# Reading a minibinder's interface with a DinB-like protein

The surface this binder covers is mostly greasy: an exposed helix rich in leucine, a methionine-bearing loop, and a patch of histidines and nonpolar side chains, with a lysine-rich loop along one edge. It belongs to a DinB-like domain-containing protein from an Acidobacteriota bacterium.

Target sequence: MQSQKIYVKILRSLTTYERVLQTSSEETFTCPSDSGGWSRSQVFSHVFGVNGWILARVEDWPNNTYEQSKGQPMLVRLIFFLGTLGPKKIKAPKVIQDQVSLLSKKEASDLLEKFKVHLHKVMPTLDSIPSNRGWNHPMMGFLSAHQWYQLIEIHTRHHEKQLS

Starting binder, 70 residues: SETRRERARRVMNRLVVEGDDGEIDLFDVMMMSQPLEIAAANGSKAAKKVLKKAKKIFKKIDDQIEKELN

Co-folded model of the target and the binder:
């Protein structure tokens, strides 16, 4: 199952990201949305920055300091039970938008390829991680190593809808 | 009647809310929380403000889900 099935789902979602790189001009790729939200470039920057950080954390599990669980909020339990946030979004303040770097198409392509290589390397090691290993997320509470990995899939698929 | 999964999905869909003046959804703030915490620790008032607001909204939603499911 487990890690392989999630890996396949991530790769499937990445085809949408690859299509965006193939079909958009540099101008279209970097243009802010009509509503003032993230450009496609900023979506790439956010998604693969966060996913890369998660992969690095999970990959380094033997060297990580183990954390006492601070509990897992009900919203988080629901997200993992459903495997999604649902169809609607809750918008955050606009000021956070300026904290996401704008990428050229070349930079975004390189980042996507780097993520795919990294994911392929890490994926086979994930089923060996003891089920009680995990870390506290600043807002989501305690996540097991498997939940951290599954979060990559949920996160990647969530933003895929934003690019369509 | 309604399955556990169907109830969970209905609860999730019904909790969508907020006339928030931001353009990034709460999930994005959750996913950026570590870099935001670092920025706040380094003195960013904007990061502190965003985190405080997001945590308040998250708690409100979490409490509502707990009422609906438990």
């Amino acid at each position: 199952m487990q890690s392989q099935k999630i890996y396949v789902k991530i790769l499937r979602s990445l085809t949408t990201y690859e299509r965006v790189l193939q079909t958009s001009s540099e101008e279209t790729f970097t243009c802010p949305s009509d509503s003032g939200g993230w450009s496609r470039s900023q979506v790439f920057s956010h998604v693969f920055g966060v996913n890369g950080w998660i992969l690095a954390r999970v990959e380094d599990w033997p060297n990580n300091t183990y954390e006492q669980s601070k509990g897992q909020p009900m919203l988080v339990r629901l997200i993992f039970f459903l495997g999604t946030l649902g169809p609607k979004k809750i918008k955050a303040p606009k000021v956070i938008q300026d904290q996401v770097s704008l990428l050229s198409k070349k930079e975004a392509s390189d980042l996507l390829e780097k993520f795919k290589v990294h994911l392929h390397k890490v994926m086979p090691t994930l089923d060996s991680i003891p089920s009680n290993r995990g870390w506290n997320h600043p807002m989501m509470g305690f996540l097991s190593a498997h939940q951290w990995y599954q979060l990559i899939e949920i996160h990647t698929r969530h933003h895929e809808k934003q690019l369509s | 009647s309604e399955t556990r999964r169907e109830r969970a999905r209905r609860v999730m869909n019904r909790l969508v809310v907020e006339g928030d003046d931001g353009e990034i959804d709460l999930f994005d703030v959750m996913m950026m929380s570590q870099p935001l915490e670092i920025a706040a620790a380094n003195g960013s008032k904007a990061a502190k403000k965003v985190l405080k607001k997001a945590k308040k909204i998250f708690k409100k939603i979490d409490d509502q889900i707990e009422k609906e499911l438990n």

Every structure and binding outcome here comes from computational prediction, not measurement.

Binder helices 1 and 3 share the target's stretch from P73 to L82. Helix 2 reaches target H46, I96, M139 and H155, and the loop before it runs near target I90. Each mutant is built on the best design so far, the template, and compared with it. All changes are in the binder, and target residues are labeled as such.

## The binder loop and helix 3

In the I24D/I65Y mutant, the binder's predicted hold on the target is stronger. Loop residue I24 only grazes target I90 and K91, whereas D24 rests against target P93, and its negative charge plausibly suits the lysines nearby. On helix 3, Y65 keeps target M74 and L78 but gives up L75. Either change could be responsible, and both enter the template.

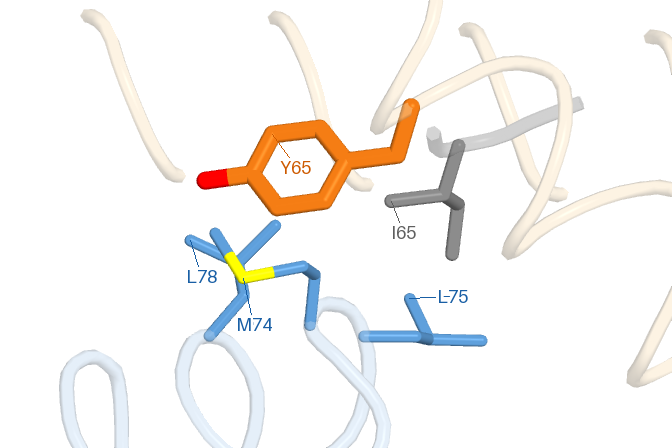
I65Y beside target M74, L75 and L78, with the old side chain gray, the new one orange and target residues blue. In every panel, a dashed line is a polar contact in that particular model; the discussion ignores those that don't recur across predictions.

The predicted effect of D25T, F27E and E66R is severely detrimental. F27, on helix 2, lies among target L85, L151, I154, H155 and H158. Glutamate keeps only L85 and H158, so a hydrogen bond to the latter probably replaces a good deal of nonpolar packing. T25 loses target K88, while R66 still touches target M74. The template stays.

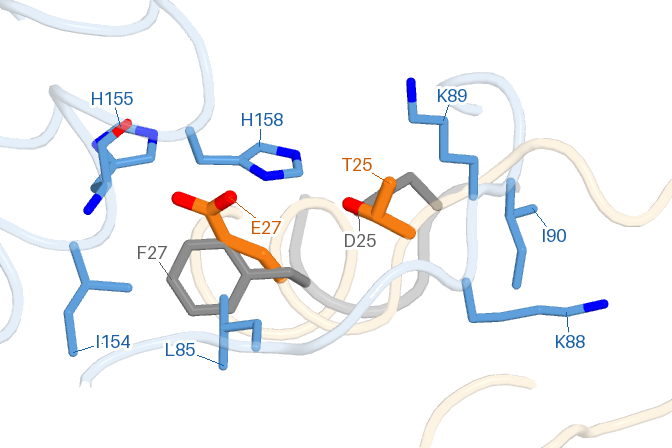
F27E and D25T with target L85, K88, K89, I90, I154, H155 and H158.

The binder with D25Y and F58H is a far weaker predicted hit than the template. Y25 abandons the aspartate's hydrogen bonds to target H158 and the K89 backbone, moving to target P93. On helix 3, F58 covers target P73, L75 and V76, but the smaller, more polar histidine reaches only P73. Both losses could matter, and neither change is kept.

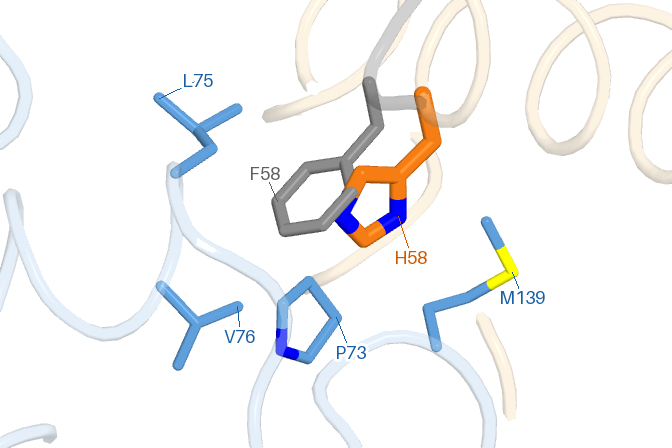
F58H with target P73, L75, V76 and M139.

With N13F and F58M, predicted binding suffers. Position 13, on helix 1, moves from target P87 to T84 and G86. M58 touches target P73 and M139 but lets go of L75 and V76, and the backbone hydrogen bond from binder M30 to target H137 disappears. A flexible chain may be a poor substitute for the ring, greasy as it is. Both changes are dropped.

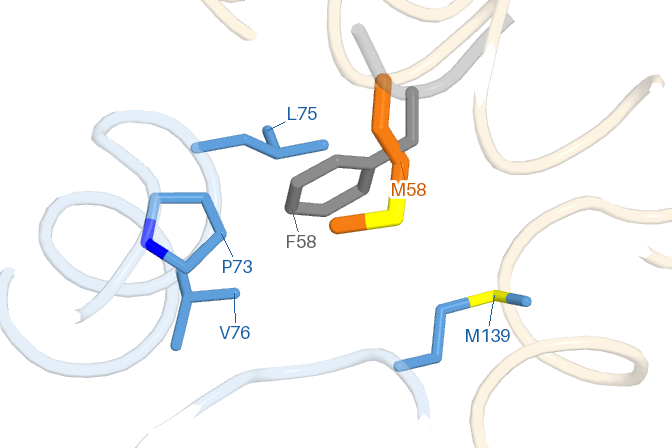
F58M beside target P73, L75, V76 and M139.

## Helix 2 and the flanking helices

Owing to M32T and A54F, the modelled complex weakens sharply. T32, on helix 2, retains the methionine's target partners H46 and I96 and adds P93. On helix 3, alanine sits snugly against target M139, yet the much larger phenylalanine hardly meets it. There may be no room for a ring, though the contacts don't settle which change is costly. The template stands.

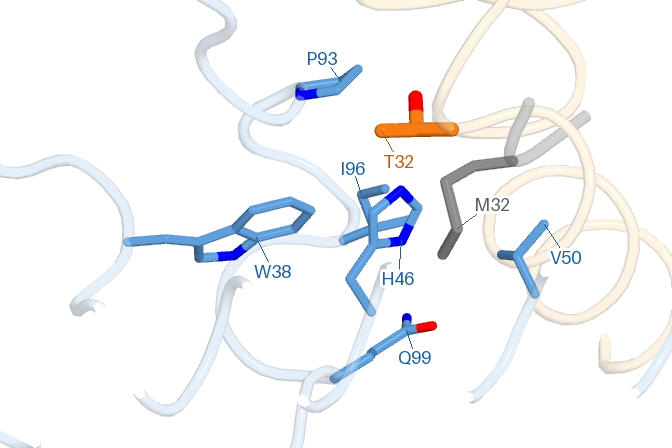
M32T among target H46, V50, P93, I96 and Q99.

If the binder takes on N13Q and Y65F, its engagement with the target is expected to be impaired. Q13 loses target P87 and finds no lasting partner. F65 regains target L75 alongside M74 and L78, so restoring that contact isn't enough to carry this pair. Neither change stays.

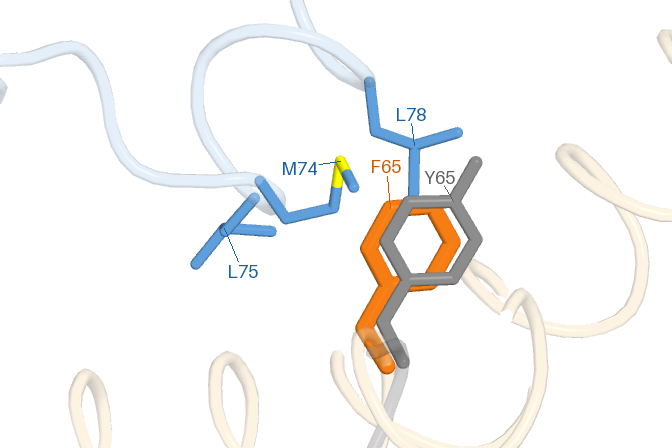
Y65F against target M74, L75 and L78.

In the N13D/D20F mutant, the computed hold on the target is weaker. D13 touches target P87 just as asparagine does. In the loop, however, F20 gives up a salt bridge to target K89 and merely skims K88. That is one possible cost, but the new charge at 13 could be another. The template is unchanged.

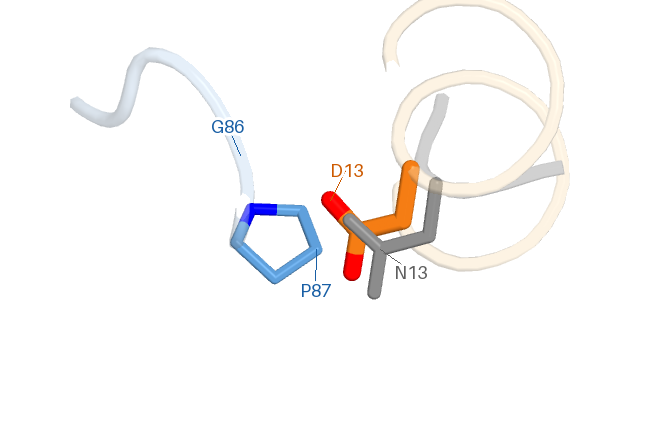
N13D next to target G86 and P87.

The combined effect of E23K, A46Q and F58S on predicted binding is strongly detrimental. Serine is too short to cover target P73, L75 and V76, and scarcely reaches even P73. K23 puts a positive charge near the target's lysines and makes no stable contact, while Q46 keeps alanine's contact with target V95. The missing ring is the most visible loss, and all three changes are discarded.

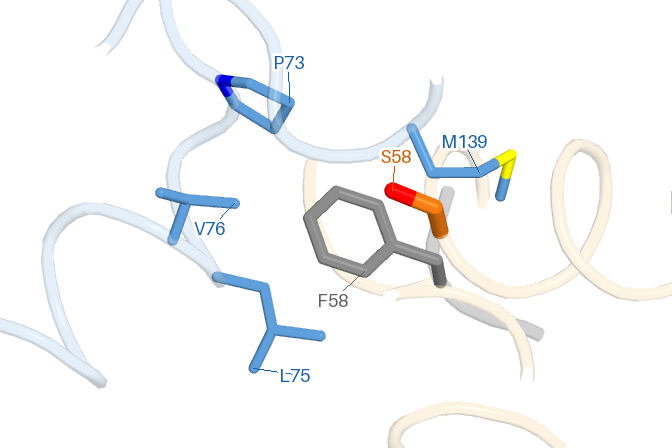
F58S with target P73, L75, V76 and M139.

The binder with R9I, Q34W and F58W comes out as a much weaker predicted hit. I9 still meets target L82, and W34 on helix 2 adds target P138 and W148 to W53. W58 loses target P73 but gains I79 and M139, including a hydrogen bond to the M139 backbone. These richer contacts don't explain the result, although two bulky indoles may be hard to accommodate. None is carried forward.

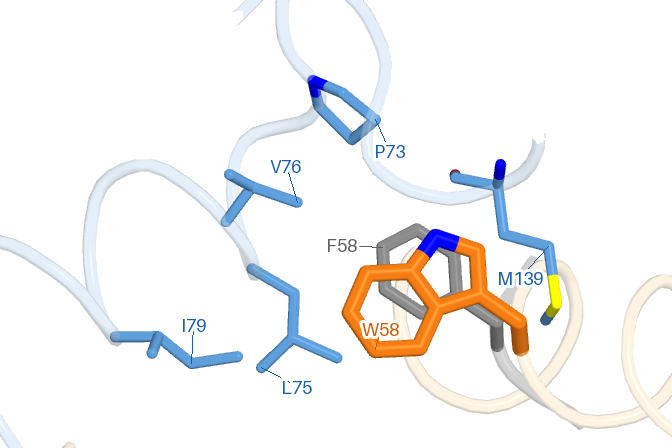
F58W among target P73, L75, V76, I79 and M139.

## Around the target's lysine-rich loop

With N13A and D24L, predicted binding suffers badly. A13 retains only a glancing contact with target P87. L24 sits loosely by target I90 and P93, where aspartate rests steadily on P93, and neighboring binder D25 loses its packing against target K89. The template keeps N13 and D24.

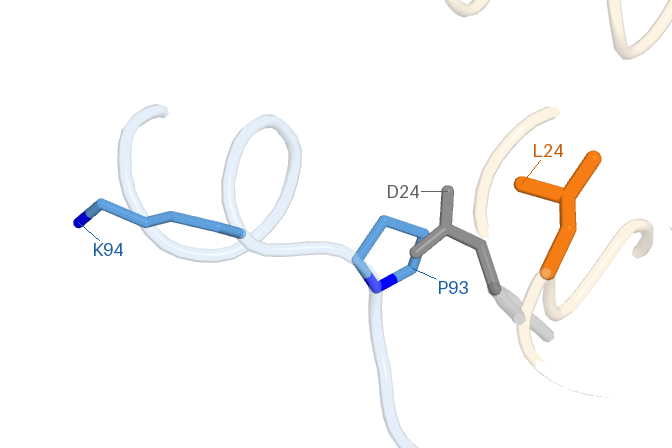
D24L near target P93 and K94.

Owing to D24L and K55M, the modelled complex weakens greatly. L24 holds on to target P93 here, and M55 on helix 3 touches target M139 as lysine does, so lost contacts are no explanation. D24L is common to this mutant and the previous one, which suggests that charge or polarity matters at 24, though it never appears alone. Both changes are set aside.

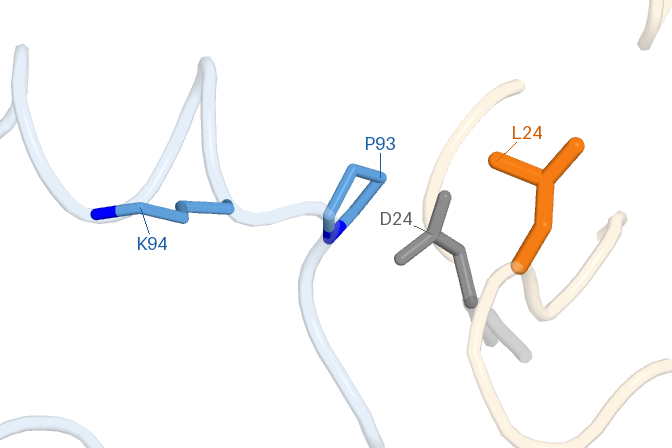
D24L alongside target P93 and K94.

## Helix 1 and the target's leucines

If the binder takes on R9S, M12N and M31V, its engagement will likely be greatly impaired. M12, on helix 1, spans target L75, L78, I79, L82 and L85. Polar asparagine keeps only L78 and L82 of these, though its backbone hydrogen-bonds to target K88. S9 nearly loses target L82, and V31 on helix 2 loses target V50 and H155. The binder also shifts position, perhaps because several supports shrink at once. The template remains.

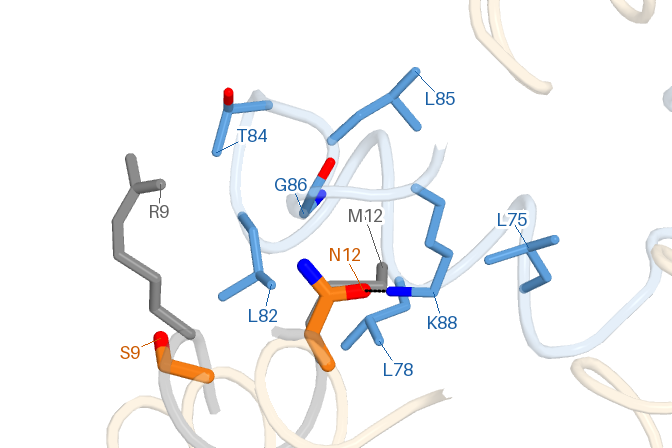
M12N and R9S with target L75, L78, L82, L85 and K88.

In the M12F/Y65L mutant, the predicted hold is stronger. F12 lies across target L75, L78, L82, L85 and G86, offering a broad nonpolar face to a leucine-rich surface, though it misses I79. L65 adds target L75 to M74 and L78, and binder L69 now reaches L78 too. Better packing from both helices is a reasonable inference, and the pair joins the template.

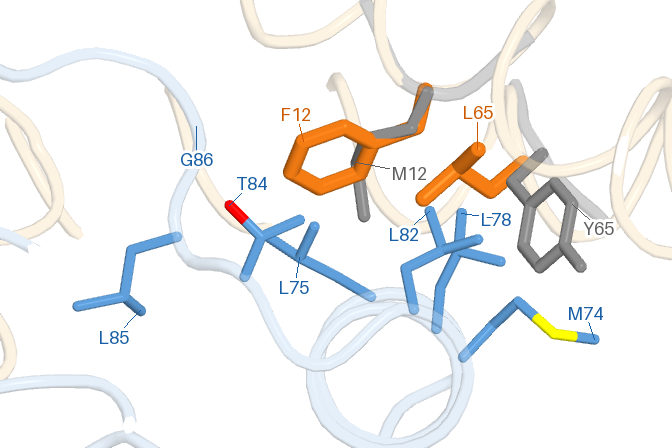
M12F and Y65L around target M74, L75, L78, L82, L85 and G86.

The computed effect of L15V, V17E and I38A is favorable. Positions 15 on helix 1 and 38 on helix 2 have no lasting target contact before or after, and E17 loses valine's contact with target P87. Their own contacts therefore don't explain the gain, which may be indirect: binder R9 now hydrogen-bonds to the target L82 backbone, F12 reaches target I79, and D20's backbone bonds to target K89. All three enter the template.

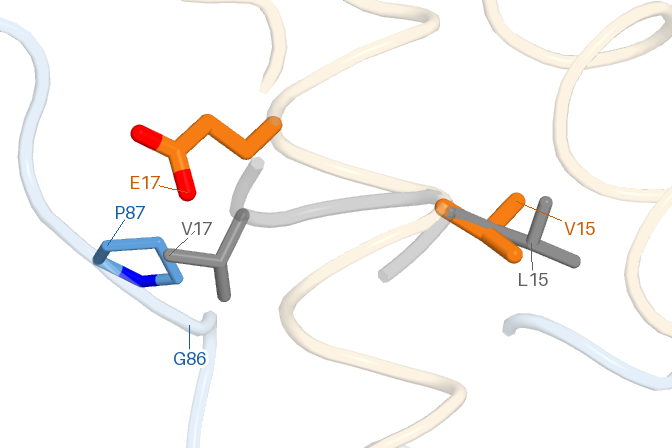
V17E and L15V with target G86 and P87.

## The edges of the interface

The binder with R5P, E23K and L65I is a weaker predicted hit than the template. P5, on helix 1, still touches target F81 but loses arginine's hydrogen bond to its backbone and the contact with target L82. Proline also tends to disrupt helices. K23 loses a backbone hydrogen bond to target K91, while I65 keeps leucine's target partners M74, L75 and L78. The visible damage is at 5 and 23, and the template stays.

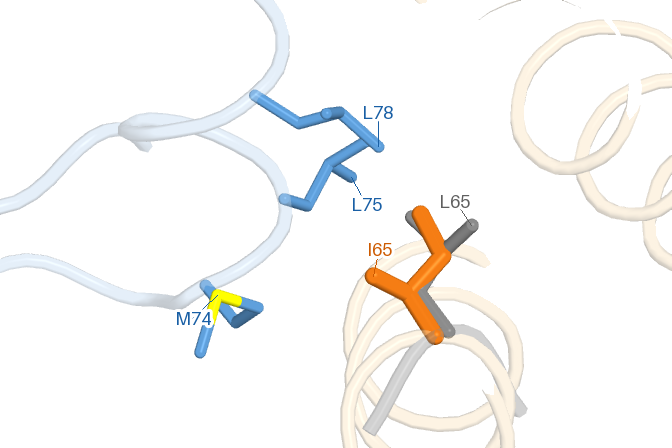
L65I against target M74, L75 and L78.

With D20S and E23D, predicted binding is essentially unaffected. S20 loses the salt bridge and backbone hydrogen bond to target K89, and D23 loses the backbone bond to target K91. Binder E17 picks up a salt bridge to K89, so another acid may be able to cover for D20. Neither change is adopted.

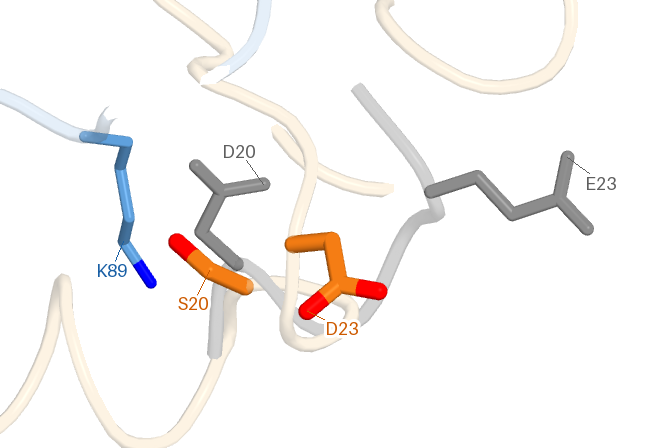
E23D and D20S near target K89, with the old binder overlaid on the new pose.

With L26V and E66V, the modelled complex holds about as well as before. L26, on helix 2, has only a faint contact with target M139 to lose. V66, on helix 3, keeps target M74 but cannot form glutamate's salt bridge with target R77, which suggests that bridge is dispensable. The template is retained.

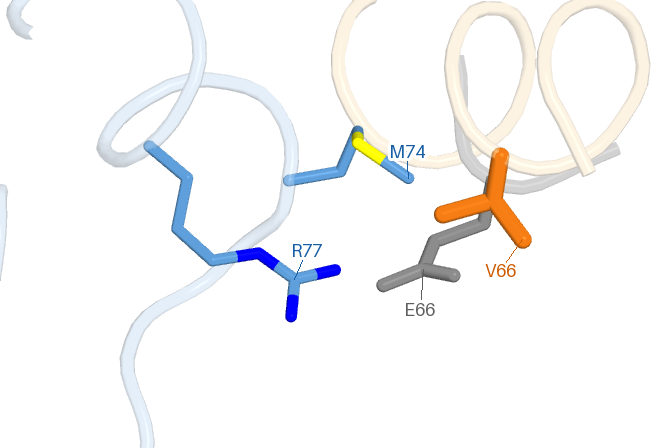
E66V beside target M74 and R77.

If the binder takes on F12Y and F58Y, its engagement will likely be preserved. Y12 keeps all of phenylalanine's contacts and adds hydrogen bonds to the backbone of target T84 and L85. Y58 holds target L75 and M139 but loses P73, V76 and M140. A gain and a loss may cancel, or both sites may simply tolerate the hydroxyl. The template keeps its phenylalanines.

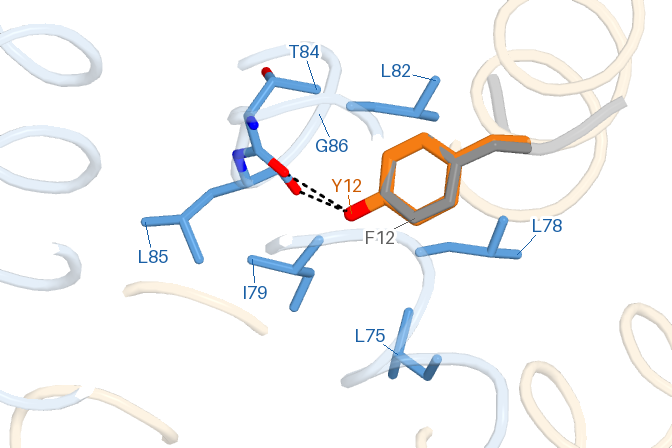
F12Y with target L75, L78, I79, L82, T84, L85 and G86.

## What this surface asks of a binder

The best design overall carries M12F, L15V, V17E, I24D, I38A and I65L. It is predicted to bind far better than the starting binder, with a confidently modelled interface.

Final sequence: SETRRERARRVFNRVVEEGDDGEDDLFDVMMMSQPLEAAAANGSKAAKKVLKKAKKIFKKIDDQLEKELN

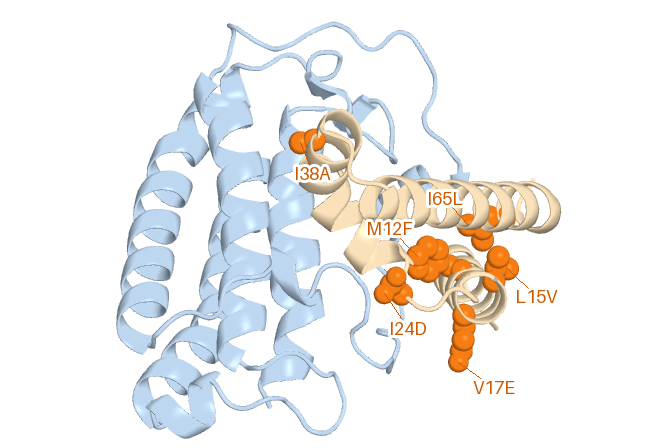
The whole final complex, with the target pale blue, the binder pale orange and side chains that differ from the start as orange spheres.

Every mutant combines changes, so preferences at single positions are inferences. The predictions favor nonpolar coverage of the target's P73 to L85 stretch, with phenylalanine or tyrosine at binder positions 12 and 58 and leucine at 65. At the ends of that patch, binder R5, R9 and D62 supply hydrogen bonds to the target backbone.

On helix 2, the favored designs keep F27 against target L85, M30 against M139 and M140, M31 against V50, L151 and H155, and M32 against H46 and I96. Alanine at binder 54 suits target M139.

Beside the target's lysines, the predictions favor an acidic binder loop, especially D24, which ends up hydrogen-bonded to the target V95 backbone, and D25, which pairs with target K88. The salt bridges from binder 20 and 66 look more negotiable.

The substitutions to be wary of are those found only in mutants predicted to bind less well: leucine at 24, lysine at 23, proline at 5, replacements for N13 or D25, smaller or polar residues at 12, 27, 31 and 32, a ring at 54, and histidine, methionine, serine or tryptophan at 58.